The starting design is a 94-residue minibinder that lays its second and third helices against phospholipase D from Betaproteobacteria.

Target sequence: MTHFILRSVLVCALAVSSWHMPVLAKDATSTQAQIIGAYFSPPDNAAKAIIEQINASQKELLVQAYGFTHNAIAQALVQAQKRGVKVQVIMDAKSEKTNRYVVEILDRERIPYRWDGKHAIAHNKVMVIDQEVLITGSFNFTNSAQTRNAENVLILRSVPLATEYRQNWQDHWNHSREKP

Starting binder: EAADELELDLEEYTIDELFDEAIALIFKAERKGSGEDAEEALDIFFQALDYANEAEEIEDDADDPDDEDEREEFSEDAEEVLKEAIELLREFNQ

Predicted structure:
């Protein structure tokens, strides 16, 4: 009788532990990230930090944007493409009109872009560069994000994280349209 | 009649028409080269773009009932600043 009770308790304890393991296995990985910087606007020049990473790009530059009106950031994308970097941009479909200045630049320079209309808001402010540098945070690619709003930008070098963000970017690109 | 003589008063433009006009004038100015008035108009135009984007973000993220007043203020500011940019660009492009 006592032997049965002890075995039953042990099985229940193991079962509870097992039910938590699948979630932890996904998140059990890697601290393989170098922090390039954390920037807060104000007072930091976060736009400059973003542009410096774009200027350092060599192979691929993937952008996921909500607000994209910042001319110097857009011109940095153009210069990256002129260096031979593969540049591709996803924008929120409802933001077509407000982003139309940058869209005109992308059209003239033949930088591929698509409109993500599958969601209520495509609200990411992300760049994935060379499958190893990640730019993320609250900072829309706008002058207001630099001068009027309180924003944060985190810039990381991490192949594992950039790979995850690149896959998410690709999933959104695949359902995005060339016309809004 | 000549297309230039048919330009509407800017007060009658929708915000979309104001943006389309400004963008056309900016790229026309780019082809002519830079000048102090063109640079000022571009700075003002980028401010209008940012106001319009902030208004749209507030509308899209409408969790607070007080956000409508802020959205409307940004939209009105965008129109006012955009008309100023257009006037400067038209003068530069003459």
């Amino acid at each position: 009788m006592t032997h049965f009770i002890l075995r039953s308790v042990l099985v229940c304890a193991l079962a509870v532990s097992s039910w938590h393991m699948p979630v932890l296995a996904k998140d059990a990985t890697s601290t393989q990230a170098q922090i390039i910087g954390a920037y807060f606007s104000p007072p930091d020049n976060a736009a400059k930090a973003i542009i410096e990473q774009i200027n350092a790009s060599q192979k691929e530059l993937l952008v996921q944007a909500y607000g994209f009106t910042h001319n110097a950031i857009a011109q940095a994308l153009v210069q990256a493409q002129k260096r031979g970097v593969k540049v591709q941009v996803i924008m929120d479909a409802k933001s077509e009109k407000t982003n139309r200045y940058v869209v005109e630049i992308l059209d003239r320079e033949r930088i591929p872009y698509r409109w993500d209309g599958k969601h209520a808001i495509a609200h990411n402010k992300v760049m994935v560069i060379d499958q190893e540098v990640l730019i993320t945070g609250s900072f829309n690619f706008t002058n207001s994000a630099q001068t009027r709003n309180a924003e944060n930008v985190l810039i990381l070098r991490s192949v594992p994280l950039a790979t995850e963000y690149r896959q998410n970017w690709q999933d959104h690109w695949n359902h995005s349209r060339e016309k809004p | 009649e000549a297309a230039d003589e048919l330009e509407l008063d800017l007060e009658e433009y929708t915000i979309d028409e104001l943006f389309d006009e400004a963008i056309a004038l900016i790229f026309k100015a780019e082809r002519k080269g830079s000048g102090e008035d063109a640079e000022e108009a571009l700075d003002i135009f980028f401010q209008a773009l940012d106001y319009a984007n902030e208004a749209e973000e507030i509308e899209d993220d409408a969790d607070d009932p007080d956000d409508e007043d802020e959205r409307e203020e940004f939209s009105e500011d965008a129109e006012e600043v955009l008309k100023e940019a257009i006037e400067l660009l038209r003068e530069f492009n003459q």

On binder helix 2, D16 and D20 form salt bridges with the target's R100. The binder's I23, F27, F45, F46 and L49 gather around target Y101, and the acidic end of helix 3 reaches target Y66, T98 and H123. All structures and binding effects described here are computed, not measured. Each step mutates the parent sequence, meaning the best design so far.

The Y51E/E56N double mutation is predicted to leave affinity about where it is, so the parent sequence stays. Position 51 trades packing and a hydrogen bond with target R148 for a salt bridge. N56 gives up hydrogen bonds to target S95 and T98 but removes a negative charge near target D92, so gains and losses may cancel.

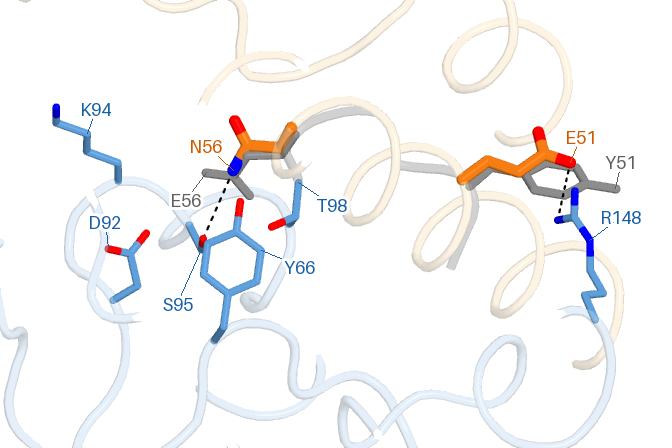
E56N and Y51E near target Y66, D92, S95, T98 and R148, with old side chains gray, new ones orange and target residues blue. Dashes in these pictures mark polar contacts in a single prediction; the description keeps to bonds found in a majority of the models.

Carrying F19I/S75N, the binder is predicted to bind better than the parent sequence, and both mutations are kept. F19 only grazes target R100, whereas I19 rests against target K97, whose long aliphatic stem suits a hydrophobic neighbor. Position 75 makes no lasting target contact, so I19 is the likelier contributor, though it is not tested alone.

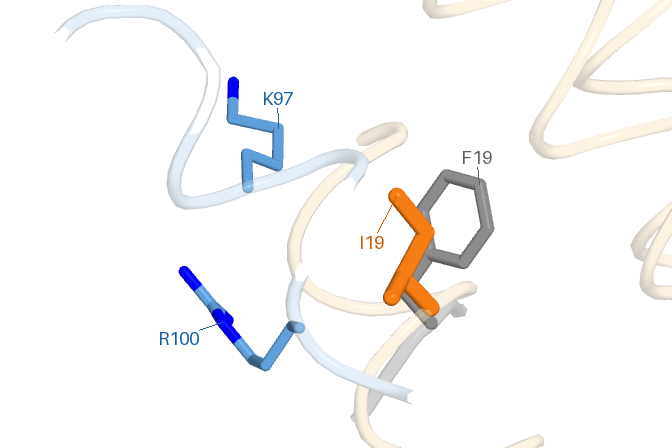
F19I beside target K97 and R100.

One would expect the F46Y/D60K variant to bind more weakly than the parent sequence, and it is dropped. Y46 keeps its packing with target N71 and Y101, reaches N143 and hydrogen-bonds to Y101. K60 loses the aspartate's hold on target Y66 and I121. That loss may be responsible, but burying the new hydroxyl could also be costly.

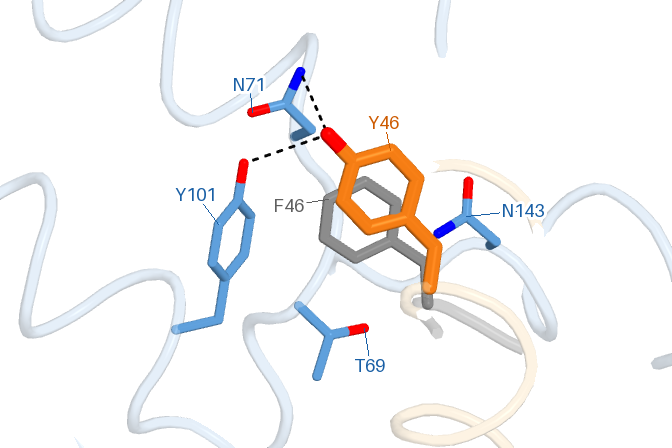
F46Y among target T69, N71, Y101 and N143.

The thing to know about E30D/D50T is that it greatly weakens the predicted interaction, so it is discarded. In the parent sequence, E30 pairs with target R108, and D50 hydrogen-bonds to target T69, S144 and the backbone of N143. The variant cannot be placed reliably on the target, so loss of these anchors is only a plausible explanation.

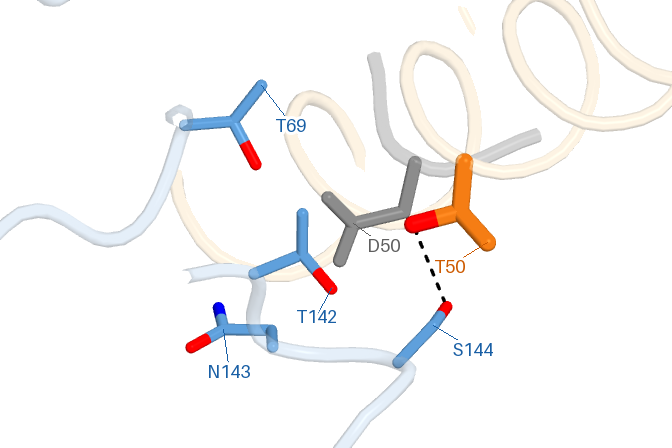
D50T with target T69, T142, N143 and S144.

Swapped into the parent sequence, D16L/E57H impairs predicted binding and is not kept. D16 has a salt bridge to target R100, and E57 engages target Y66 and H123. Removing both carboxylates could undo these polar contacts, but the variant's position is too uncertain to tell.

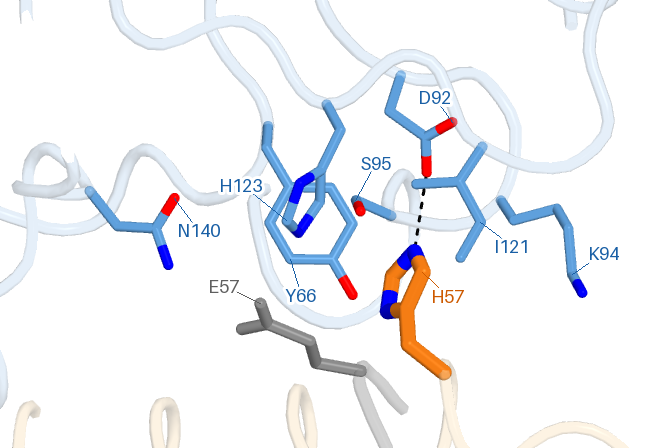
E57H near target Y66, H123 and N140.

The L42M mutation boosts computed affinity and joins the parent sequence. L42 has no persistent target contact, while M42 brushes target N71 and Y101. Flexible methionine may fit the rim of the hydrophobic cluster better, although such light contact hardly explains the gain.

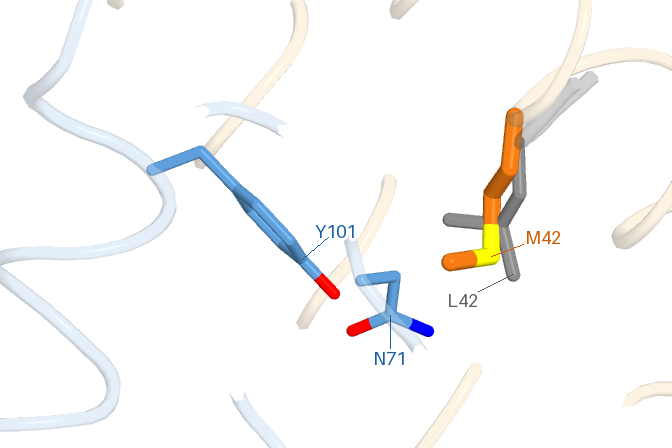
L42M beside target N71 and Y101.

With I23W/F27S, the binder is modelled to bind far worse than the parent sequence, which stands. I23 lies against target R100 and Y101, and F27 against target Y101, E104 and R108. No dependable arrangement emerges for the variant. Tryptophan may crowd one site while serine leaves the other empty.

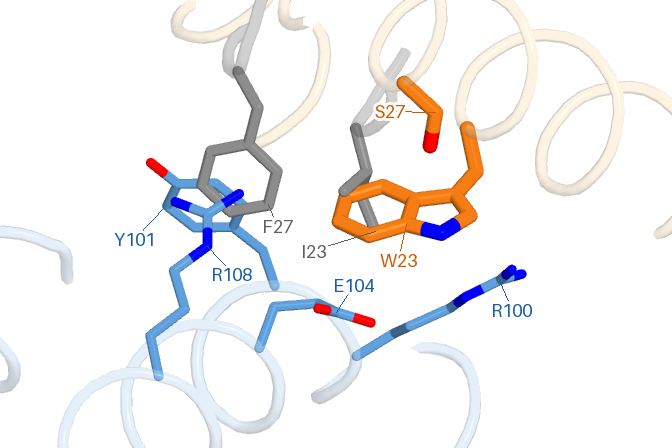
I23W and F27S with target R100, Y101, E104 and R108.

The F27D/F46T variant is expected to hold the target more weakly and is set aside. D27 replaces aromatic packing with a negative charge near target E104, and T46 only skims target T69 and Y101. The binder's I23 also loses contact with target Y101. Thinner hydrophobic cover and charge repulsion probably outweigh the contacts gained elsewhere.

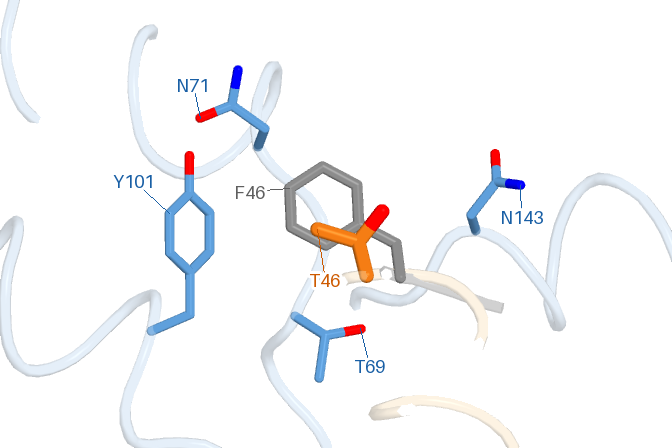
F46T among target T69, N71, Y101 and N143.

What A52D/E56V does is sharply weaken the computed interaction, so neither mutation is retained. D52 gains a hydrogen bond to target T98, while V56 loses the glutamate's hydrogen bond and packing there. Since E56N is tolerated in the first step, those losses alone seem insufficient. A confined charge at 52, or valine's poor fit in a helix, may matter more.

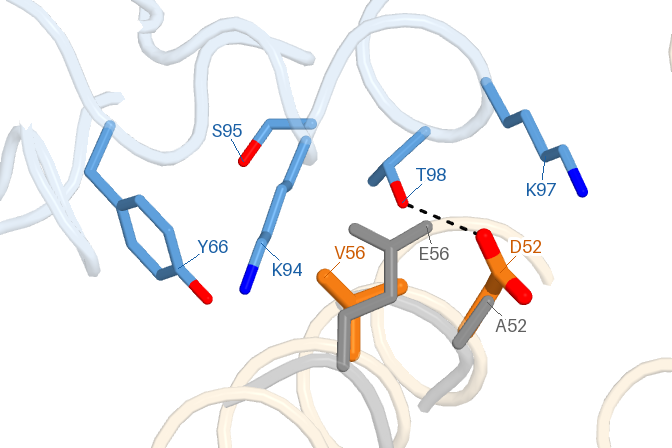
E56V and A52D near target Y66, S95, K97 and T98.

Introduced into the parent sequence, D20W/E57I severely impairs modelled binding and is rejected. W20 leans on target R100 and E104 but forfeits the salt bridge to R100. I57 still touches target Y66, without the hydrogen bonds to it and H123. Hydrophobic bulk appears to be a poor substitute for at least one of these acids.

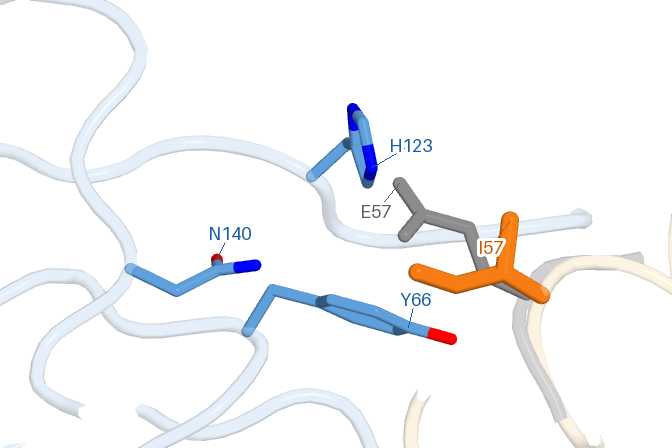
E57I beside target Y66, H123 and N140.

The D16W/E57S pair compromises predicted affinity and goes no further. W16 keeps contact with target K97 but cannot form the salt bridge to R100, and the short S57 hardly reaches target Y66 and loses H123. Again two acids go together, so their shares cannot be separated.

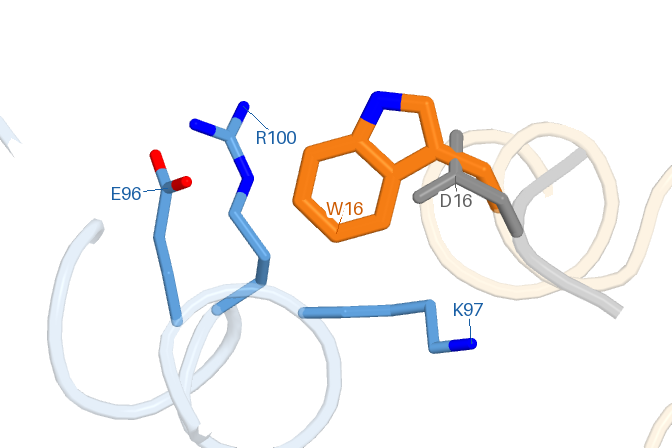
D16W near target E96, K97 and R100.

Carrying N53D, the binder is computed to bind worse than the parent sequence, which is unchanged. N53 sits loosely by target Y66, G67, T98 and N140. D53 hydrogen-bonds to T98, but the binder's E56 loses its own grip on that threonine. As the side chain is nearly the same size, the site probably disfavors the added charge.

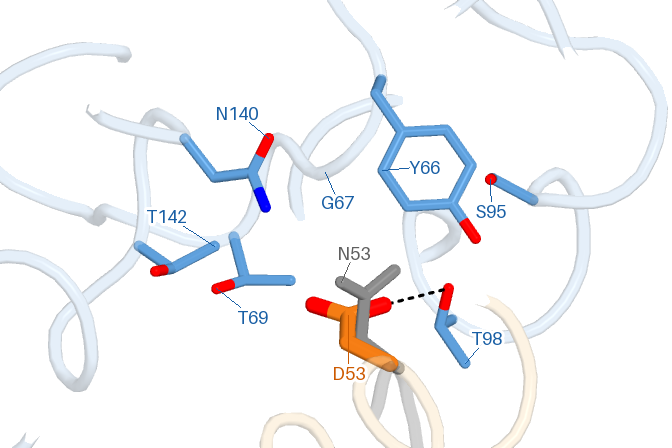
N53D among target Y66, G67, T98 and N140.

One would expect N53L/F92I to bind much more tightly, and this variant becomes the parent sequence. L53 settles against target Y66, G67 and T98, which asparagine only brushes. Position 92 has no stable target contact before or after. Filling the site at 53 with a nonpolar group is the natural explanation, though an indirect contribution from I92 remains possible.

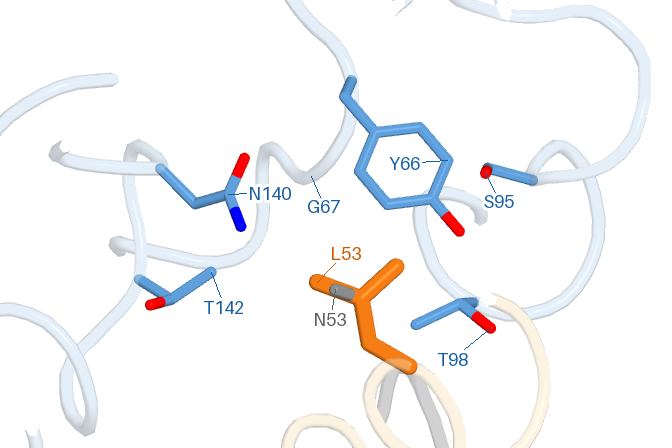
N53L among target Y66, G67, T98 and N140.

The point about D20S/E54D is that it weakens the predicted interaction, so it is left behind. S20 offers target R100 a hydrogen bond in place of packing and a salt bridge. D54 gains a salt bridge to target R148, which apparently does not make up the difference.

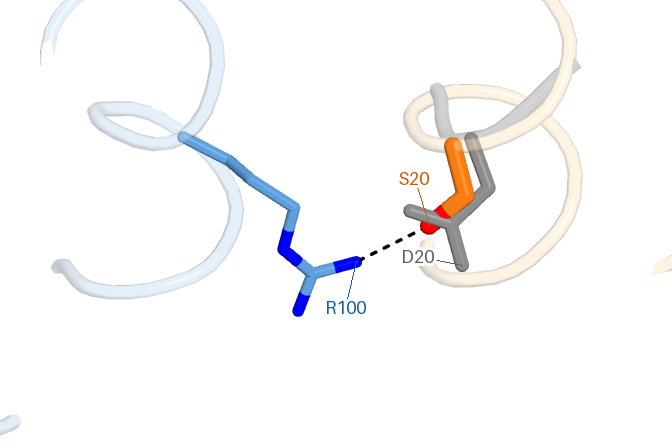
D20S beside target R100.

Placed in the parent sequence, I15Q/L53Y makes little difference to modelled binding and is not adopted. Position 15 exchanges packing against target K97 for a hydrogen bond. Y53 preserves leucine's contacts and adds hydrogen bonds to target N99 and the backbone of F68 and T98, while the binder's D50 and E57 lose some hydrogen bonding. The site seems to accept a larger uncharged residue, with offsetting adjustments nearby.

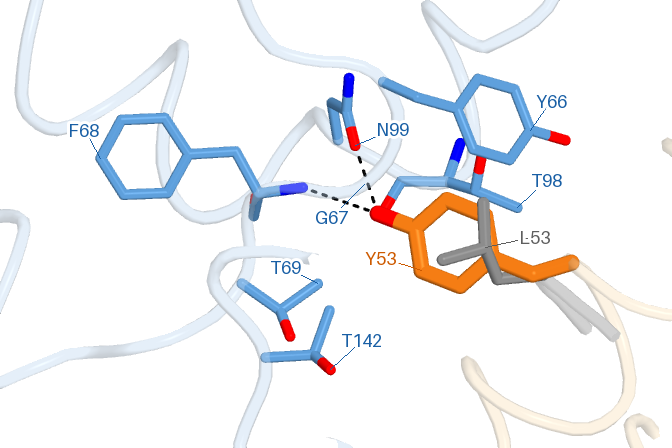
L53Y with target Y66, G67, F68, T69, T98 and N99.

The I23Q/I26F double mutation greatly reduces predicted affinity and is dropped. Q23 swaps packing against target Y101 for a hydrogen bond to its backbone, and F26 now presses on that tyrosine. The binder's I15 and D16 lose their contacts with target K97 and R100, suggesting that polarity at 23, bulk at 26 or both unsettle helix 2.

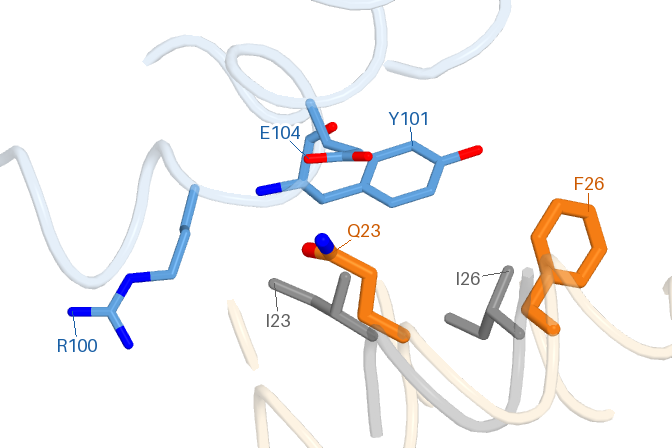
I23Q and I26F near target R100, Y101 and E104.

The best design overall carries F19I/L42M/N53L/S75N/F92I. Its interface is modelled with confidence, and it is predicted to bind far better than the starting design.

Final binder: EAADELELDLEEYTIDELIDEAIALIFKAERKGSGEDAEEAMDIFFQALDYALEAEEIEDDADDPDDEDEREEFNEDAEEVLKEAIELLREINQ

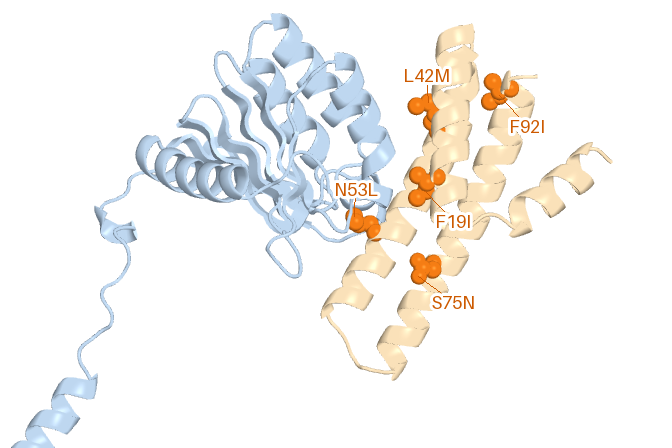
The whole final complex, with the target pale blue, the binder pale orange and side chains that differ from the start as orange spheres.

The predictions favor a binder that covers target Y101 with hydrophobic side chains, here I23, F27, F45 and F46, with methionine nearby at 42. They also favor an aliphatic residue at 19 against target K97, and a sizeable uncharged one at 53, leucine or perhaps tyrosine, against target Y66, G67 and T98.

Around this packing, they favor keeping the binder's acids: D16 and D20 for target R100, D50 for target S144, and E57 for target Y66 and H123. Binder positions 15, 51 and 56 appear to tolerate some polar replacements. The changes to avoid are small or polar residues in the Y101 cluster, negative charge at 53 and possibly 52, and hydrophobic bulk in place of the paired acids. Only L42M and N53D are tested singly, so the other preferences are inferred from paired mutations and modelled contacts.